Engineer: The target is thiazole tautomerase (transcriptional regulator TenI) from Bacillaceae.

Target sequence: MQLTHHSLPVSQVKQTFPELNVGKSVHSLKEAIDAKEEGADFLLYGNIYPTSSKPGKAGKGLDSLREIIEHVGCPVVAIGGITPERAGDVIRTGAQGIAVMSGILQAEDPVKAAQAYRTEVDGGRML

Starting minibinder sequence: SPRPPPIIIVPPGNEPEPADPPIRRVVFAEGDLILLEAEGVTDAQRRRARRTVRRIRRALRAQQ

This is the structural model for those sequences.
């Protein structure tokens, strides 16, 4: 991942992900380990739960997410099927954050959706 | 760390394929809210997502 002149300053990015330079999407522990060895600074791991965009495909689950986090030692962001009601459990695995596609930007009210995610994510961190 | 966990918003591209759409760059990061860019996102989609994320950030700040 590369910052452009149209993006926010690197210092603001580093407040949230202080080691963020290169991120990679991974779907297994082997892929996660390989990506870290190739220089990825954070990982995007999913799908955690089933999604409507991938019918019939089971999610990877929280146990696999936890295993990834324990092995790679870099920030892991969880993606796929994460509703506000699920977000706290995801954060409690040690995930550094969540990534949301349709659940916020395609919601009927994206602001209310984001507020719900914010509440649940904050609640998960406090435990 | 006392920082809240980030919520990362990824605009859907034309084909949000289960094989990983490559994350190209951070569009902006404003505290605990990050907008990423995947391949296949048009300039219009990016601008719309940026406007929406700014509204979200304003609302989340007021909530705090």
């Amino acid at each position: 991942m590369q910052l452009t002149h149209h993006s926010l300053p690197v210092s603001q990015v580093k407040q949230t992900f202080p080691e963020l330079n290169v991120g990679k999407s991974v779907h297994s522990l082997k892929e996660a380990i390989d990506a870290k060895e190739e220089g990825a600074d954070f990982l995007l791991y999913g799908n955690i739960y089933p999604t409507s965009s991938k019918p019939g495909k089971a999610g990877k689950g929280l146990d696999s997410l936890r295993e990834i986090i324990e092995h790679v030692g870099c920030p892991v962001v969880a993606i796929g099927g994460i509703t506000p009601e699920r977000a706290g459990d995801v954060i409690r695995t040690g995930a550094q954050g969540i990534a949301v596609m349709s659940g916020i930007l395609q919601a009927e009210d994206p602001v209310k959706a984001a507020q719900a995610y914010r509440t649940e994510v904050d609640g998960g961190r406090m435990l | 760390s006392p920082r809240p966990p980030p919520i990362i918003i990824v605009p859907p591209g034309n084909e949000p394929e289960p094989a990983d759409p490559p994350i190209r760059r951070v569009v902006f990061a404003e505290g605990d809210l990050i907008l990423l860019e995947a391949e296949g996102v048009t300039d219009a989609q990016r601008r719309r997502a940026r406007r929406t994320v700014r509204r979200i950030r304003r609302a989340l700040r007021a909530q705090q």

Analyst: All structures and binding outcomes discussed here are computed, not measured.

Engineer: The first trial changes F to V at position 28, in the binder's second strand. F28 has no consistent contact with the target. What happens?

Analyst: The change is predicted to be harmless but no help, so the starting sequence remains the working design. V28 makes no lasting contact either, which suggests that binding does not depend on the aromatic ring.

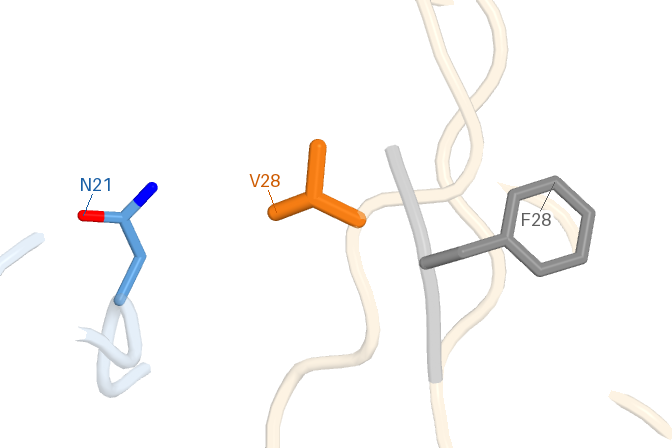
F to V at position 28 near target N21, with the old binder laid onto the new pose; in close-ups the old side chain is gray, the new one orange and target residues blue. Throughout, dashed lines are the polar contacts of just the one model drawn; only those that persist from model to model count as bonds in the text.

Engineer: Binder P12 sits in a loop, against target L105 and Q106. What about P to A at position 12?

Analyst: Predicted affinity is about the same, and P12 stays. Alanine only grazes target M101 and Q106, so the proline's packing seems to contribute little.

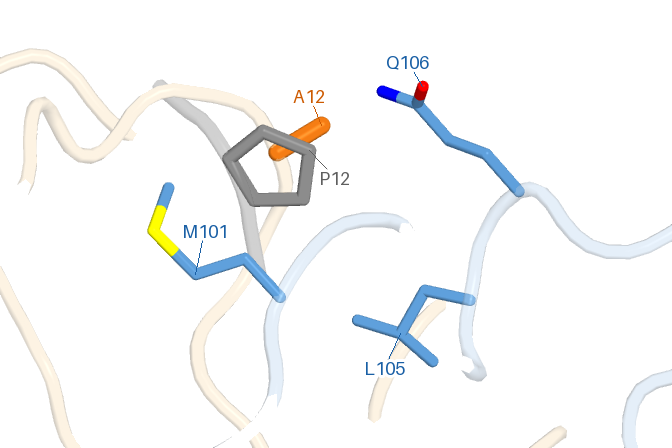
P to A at position 12, with target M101, L105 and Q106.

Engineer: Binder R25, in the second strand, has no regular partner on the target. How does R to L at position 25 fare?

Analyst: It is level by the score and is not kept. The binder takes a different pose, with L25 hydrogen-bonding backbone to backbone with target V100 and resting on I104 and L105. The binder's first strand serves those residues in the working design, so this looks like an exchange of contacts with no net gain.

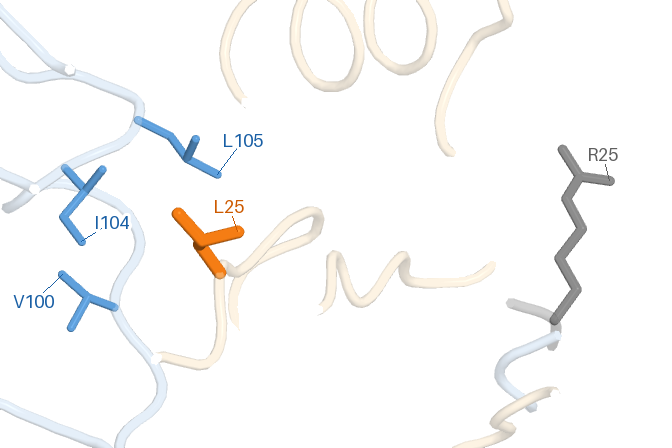
R to L at position 25, with target V100, I104 and L105 and the old binder laid onto the new pose.

Engineer: In the binder's helix, I56 nestles against target P110, V111 and A114. What does I to F at position 56 do?

Analyst: The variant is predicted to bind far worse, so I56 stays. No reliable pose emerges, leaving no new contacts to interpret. Plausibly this nonpolar patch accommodates isoleucine but has no room for a rigid aromatic ring.

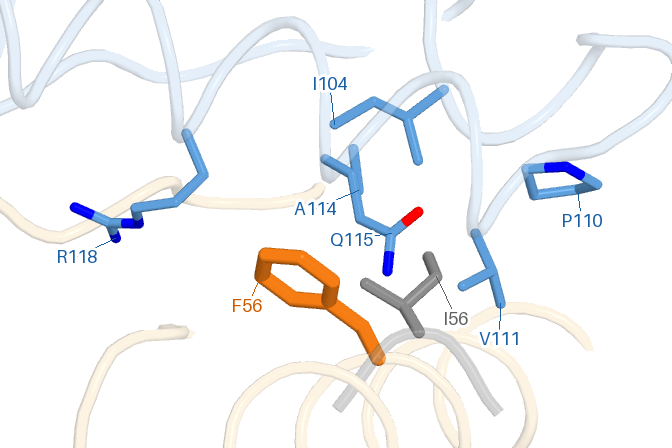
I to F at position 56, with target residues including P110, V111 and A114.

Engineer: Binder P6, in the first strand, lies against target T16, F17, Q96 and G97 and shares a backbone hydrogen bond with I98. What about P to I at position 6?

Analyst: Predicted affinity is much higher, and this becomes the working design. The pose shifts, and I6 now leans on target Y117 and R118, where binder I7 used to be. The strand appears to slide by one residue, with P5 taking over the bond to target I98 while giving up its contacts with I91 and R118.

Binder R3 loses its backbone bond to target R125 and gains a salt bridge with D122, though it also comes against the like-charged R118. Isoleucine suits a strand and can cover an aromatic ring and the nonpolar stem of an arginine. It probably favors this new alignment, so the benefit may be spread along the strand.

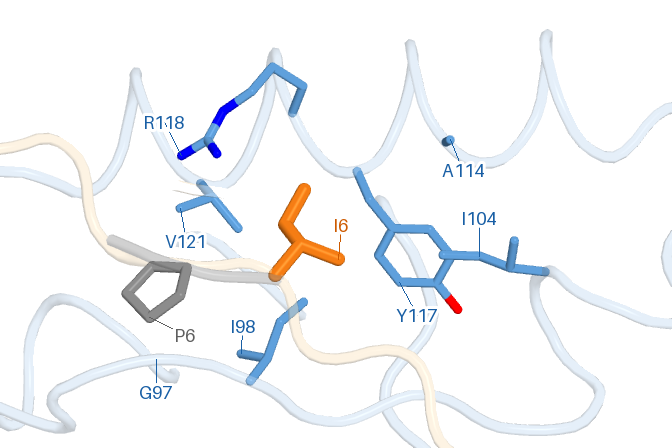
P to I at position 6, with target residues including I98, Y117 and R118.

Engineer: In that pose, binder I8 rests on target I104 and L105. How does I to S at position 8 compare?

Analyst: It is predicted to be harmful and is dropped. Serine still reaches L105 but loses I104. Among other adjustments, binder I9 leaves target A99, while I6 picks up I98. A small polar side chain likely covers this hydrophobic patch poorly.

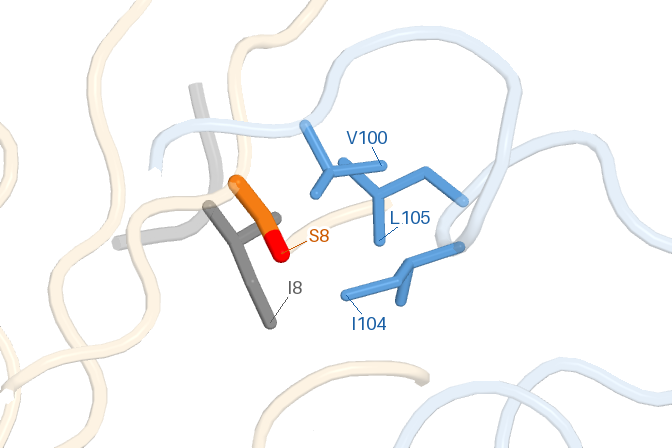
I to S at position 8, with target V100, I104 and L105.

Engineer: Binder Q63, at the end of the helix, touches target Q115 and hydrogen-bonds to T119. And Q to A at position 63?

Analyst: The prediction hardly moves, and Q63 stays. Alanine keeps neither contact, and binder D20 also loses its hydrogen bond to target S25. Water can replace exposed hydrogen bonds, which may be why these seem dispensable.

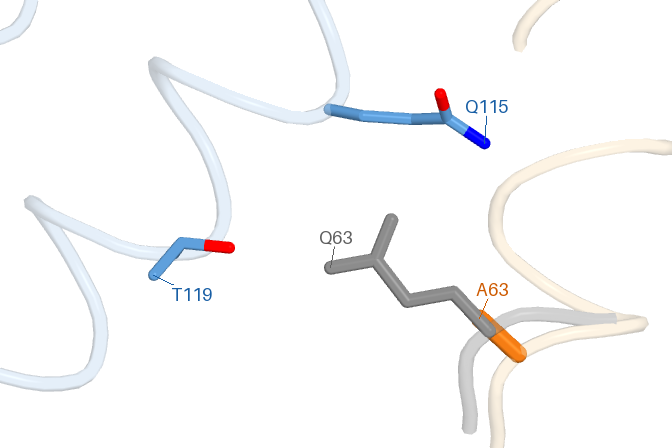
Q to A at position 63, with target Q115 and T119.

Engineer: Binder R25 still has no persistent target contact. What comes of R to E at position 25?

Analyst: The charge reversal is predicted to be neutral and is not adopted. E25 finds no partner either, so charge here seems unimportant. Binder I6 gains packing on target I98 and V121, and binder T52 on L105, without evident benefit.

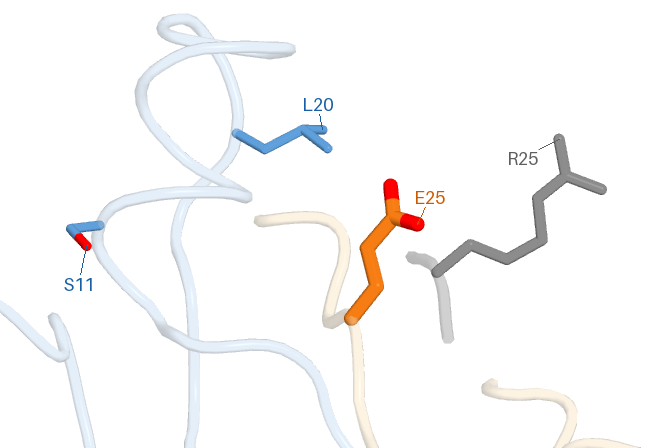
R to E at position 25, with target S11 and L20.

Engineer: Binder A19, in a loop, just brushes target H27 and N47. What about A to Q at position 19?

Analyst: It is predicted to bind about as well, and A19 stays. Glutamine also reaches target K54 and K57, but all its contacts are glancing, probably too loose to matter. A new hydrogen bond from binder Q63 to target Q115 brings no apparent gain either.

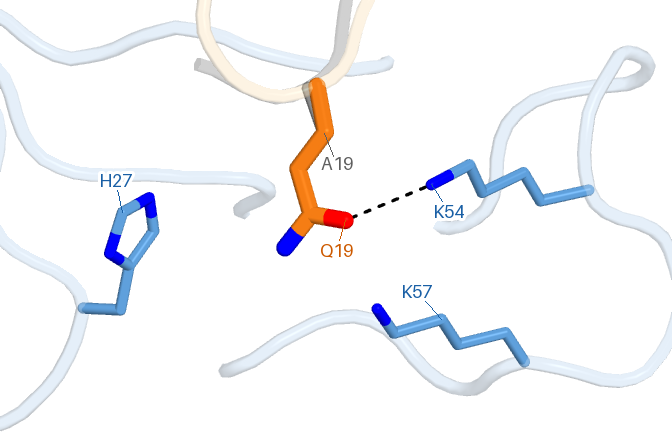
A to Q at position 19, with target H27, K54 and K57.

Engineer: On the binder's helix, R55 lies against target V111. What follows from R to H at position 55?

Analyst: The two are comparable by the score, so the working design stands. The shorter histidine only skims V111, suggesting that this contact carries little weight.

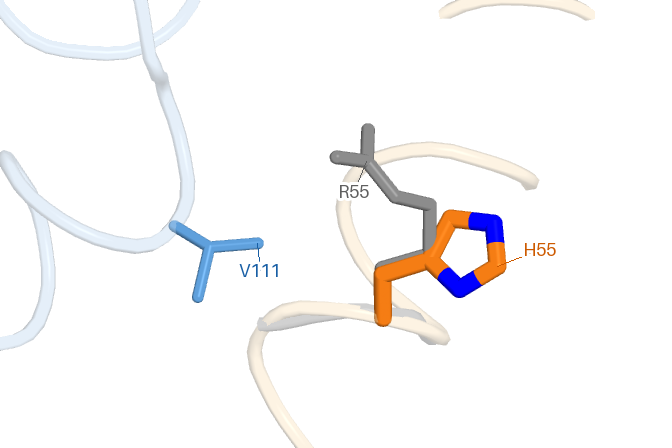
R to H at position 55, with target V111.

Engineer: Binder I6 sits on target Y117 and R118. How does I to L at position 6 do?

Analyst: Predicted affinity is essentially unchanged, and I6 stays. Leucine keeps Y117 and trades R118 for target I98, I104 and A114. Either branched hydrophobic side chain seems able to fill this site, each leaning on different neighbors.

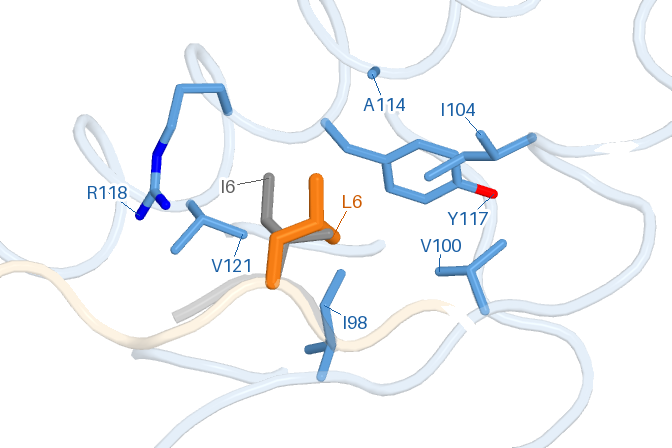
I to L at position 6, with target residues including I98, I104, A114, Y117 and R118.

Engineer: Binder D20, in a loop, hydrogen-bonds to target S25 and touches H27. What about D to F at position 20?

Analyst: It is predicted to be harmless, with no advantage, and is not carried forward. The pose shifts, and the ring lies against target S25, H27, Y45, G46 and I79. That broader packing may be offset by the lost hydrogen bond and by binder I9 and I23 leaving target A99 and L44.

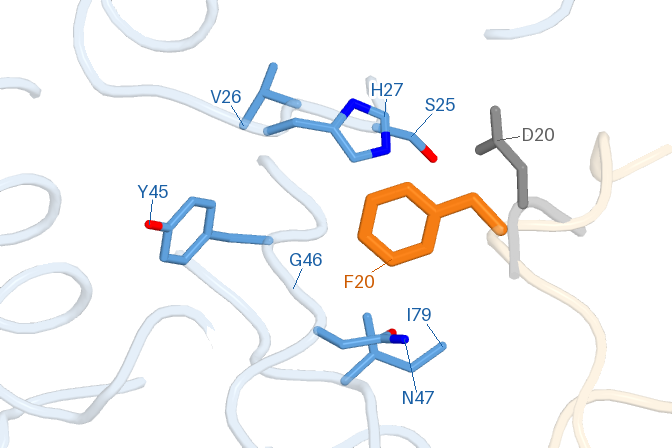
D to F at position 20, with target residues including S25, H27, Y45 and I79 and the old binder laid onto the new pose.

Engineer: Binder A59, in the helix, makes only light contact with target V111 and Q115. What does A to L at position 59 give?

Analyst: The variant is inferior by the score, so A59 stays. Leucine settles on V111, and elsewhere binder P2 and A49 gain contacts with target R125 and L105 while binder I23 loses L44. These contacts do not clearly explain the decline, though extra bulk might disturb how the helix sits.

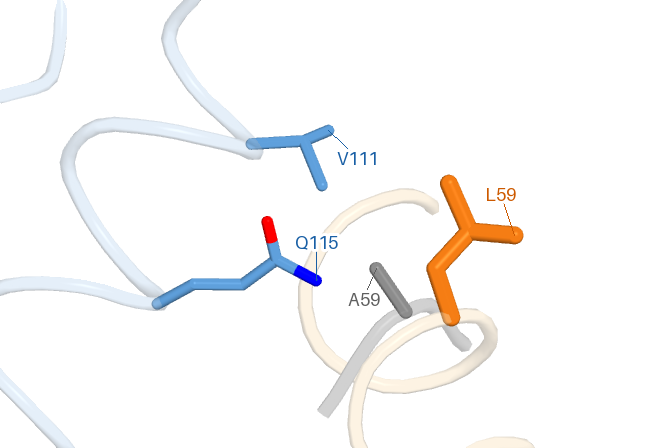
A to L at position 59, with target V111 and Q115.

Engineer: Binder P5, in the first strand, touches target G97 and has a backbone hydrogen bond with I98. How about P to K at position 5?

Analyst: This is predicted to be helpful and becomes the working design. K5 bonds backbone to backbone with target Q96 as well as I98. Proline lacks a backbone NH, so supplying one likely extends the strand pairing; nothing points to a role for lysine's charge. Nearby, binder S1 gains a backbone bond to target R125, binder R3 packs against D122, and binder I6 reaches V121.

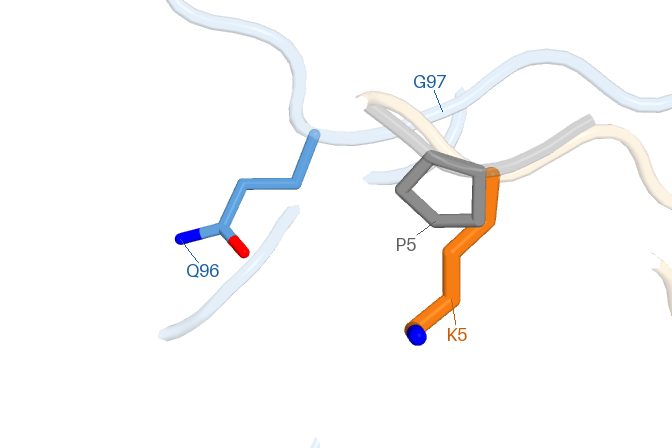
P to K at position 5, with target Q96 and G97.

Engineer: Binder R55 still rests on target V111. What about R to Q at position 55?

Analyst: Predicted binding is much the same, and R55 stays. Like histidine, glutamine only grazes V111, while binder T52 picks up target L105. Neither arginine's length nor its charge appears necessary.

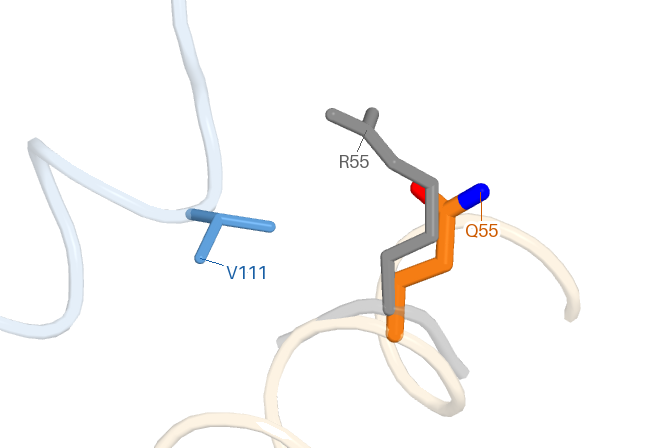
R to Q at position 55, with target V111.

Engineer: Binder I7 contacts target V77 and A99, and its backbone pairs with I98 and V100. What does I to V at position 7 do?

Analyst: It makes no real difference to predicted affinity, so I7 stays. Valine preserves both the packing and the backbone bonds. It is also beta-branched and well suited to strands, which probably makes the missing methyl group unimportant.

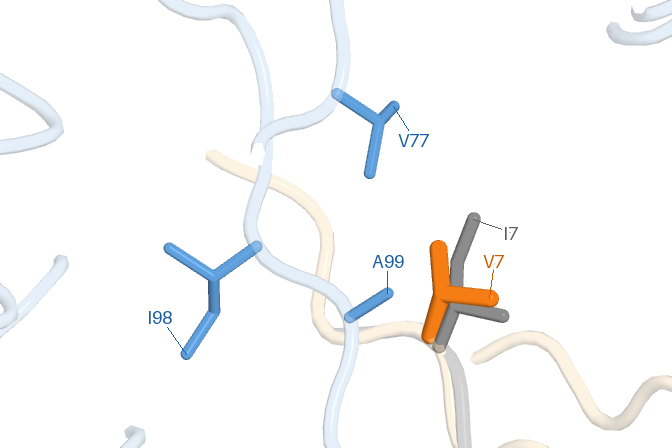
I to V at position 7, with target V77, I98 and A99.

Engineer: Binder I8 lies on target I104 and L105. And I to V at position 8?

Analyst: The variant is predicted to bind about equally well, and I8 stays. Unlike serine, valine holds on to both I104 and L105. The position seems to need a branched nonpolar side chain, with some latitude in size.

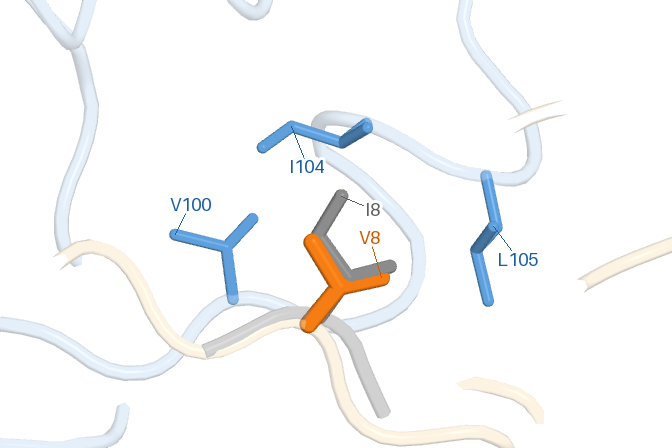
I to V at position 8, with target V100, I104 and L105.

Engineer: Which design is best overall?

Analyst: The one carrying P to I at position 6 and P to K at position 5. It is predicted to bind far better than the start, and its interface is modelled with confidence.

Final sequence: SPRPKIIIIVPPGNEPEPADPPIRRVVFAEGDLILLEAEGVTDAQRRRARRTVRRIRRALRAQQ

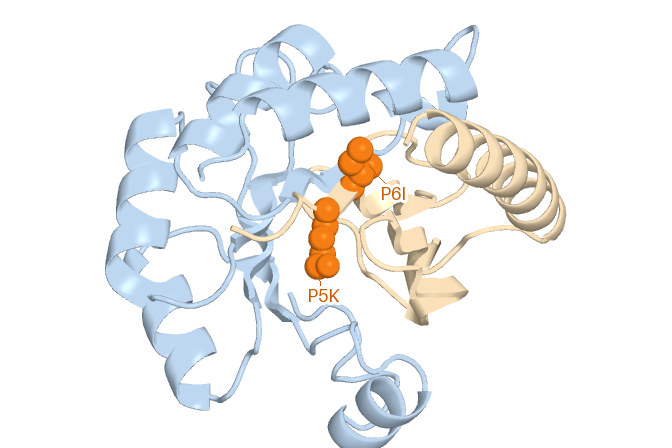
The whole final complex, with the target pale blue, the binder pale orange and side chains that differ from the start as orange spheres.

Engineer: What does this target want from a binder?

Analyst: The predictions favor a strand that pairs with the target's backbone at Q96, I98 and V100, here through binder positions 5, 7 and 9. Position 5 benefits from a backbone NH. Branched hydrophobic side chains suit the next positions: isoleucine or leucine at 6 against target Y117, and isoleucine or valine both at 7 against V77 and A99 and at 8 against I104 and L105.

They also favor a closely fitting helix, with binder I56 on target P110, V111 and A114 and a small alanine at 59. Binder positions 12, 19, 20, 25, 28, 55 and 63 tolerate the changes tried but gain nothing from them. The choices to avoid, by these predictions, are proline at 5 or 6, a small polar residue such as serine at 8, and added bulk such as phenylalanine at 56 or leucine at 59.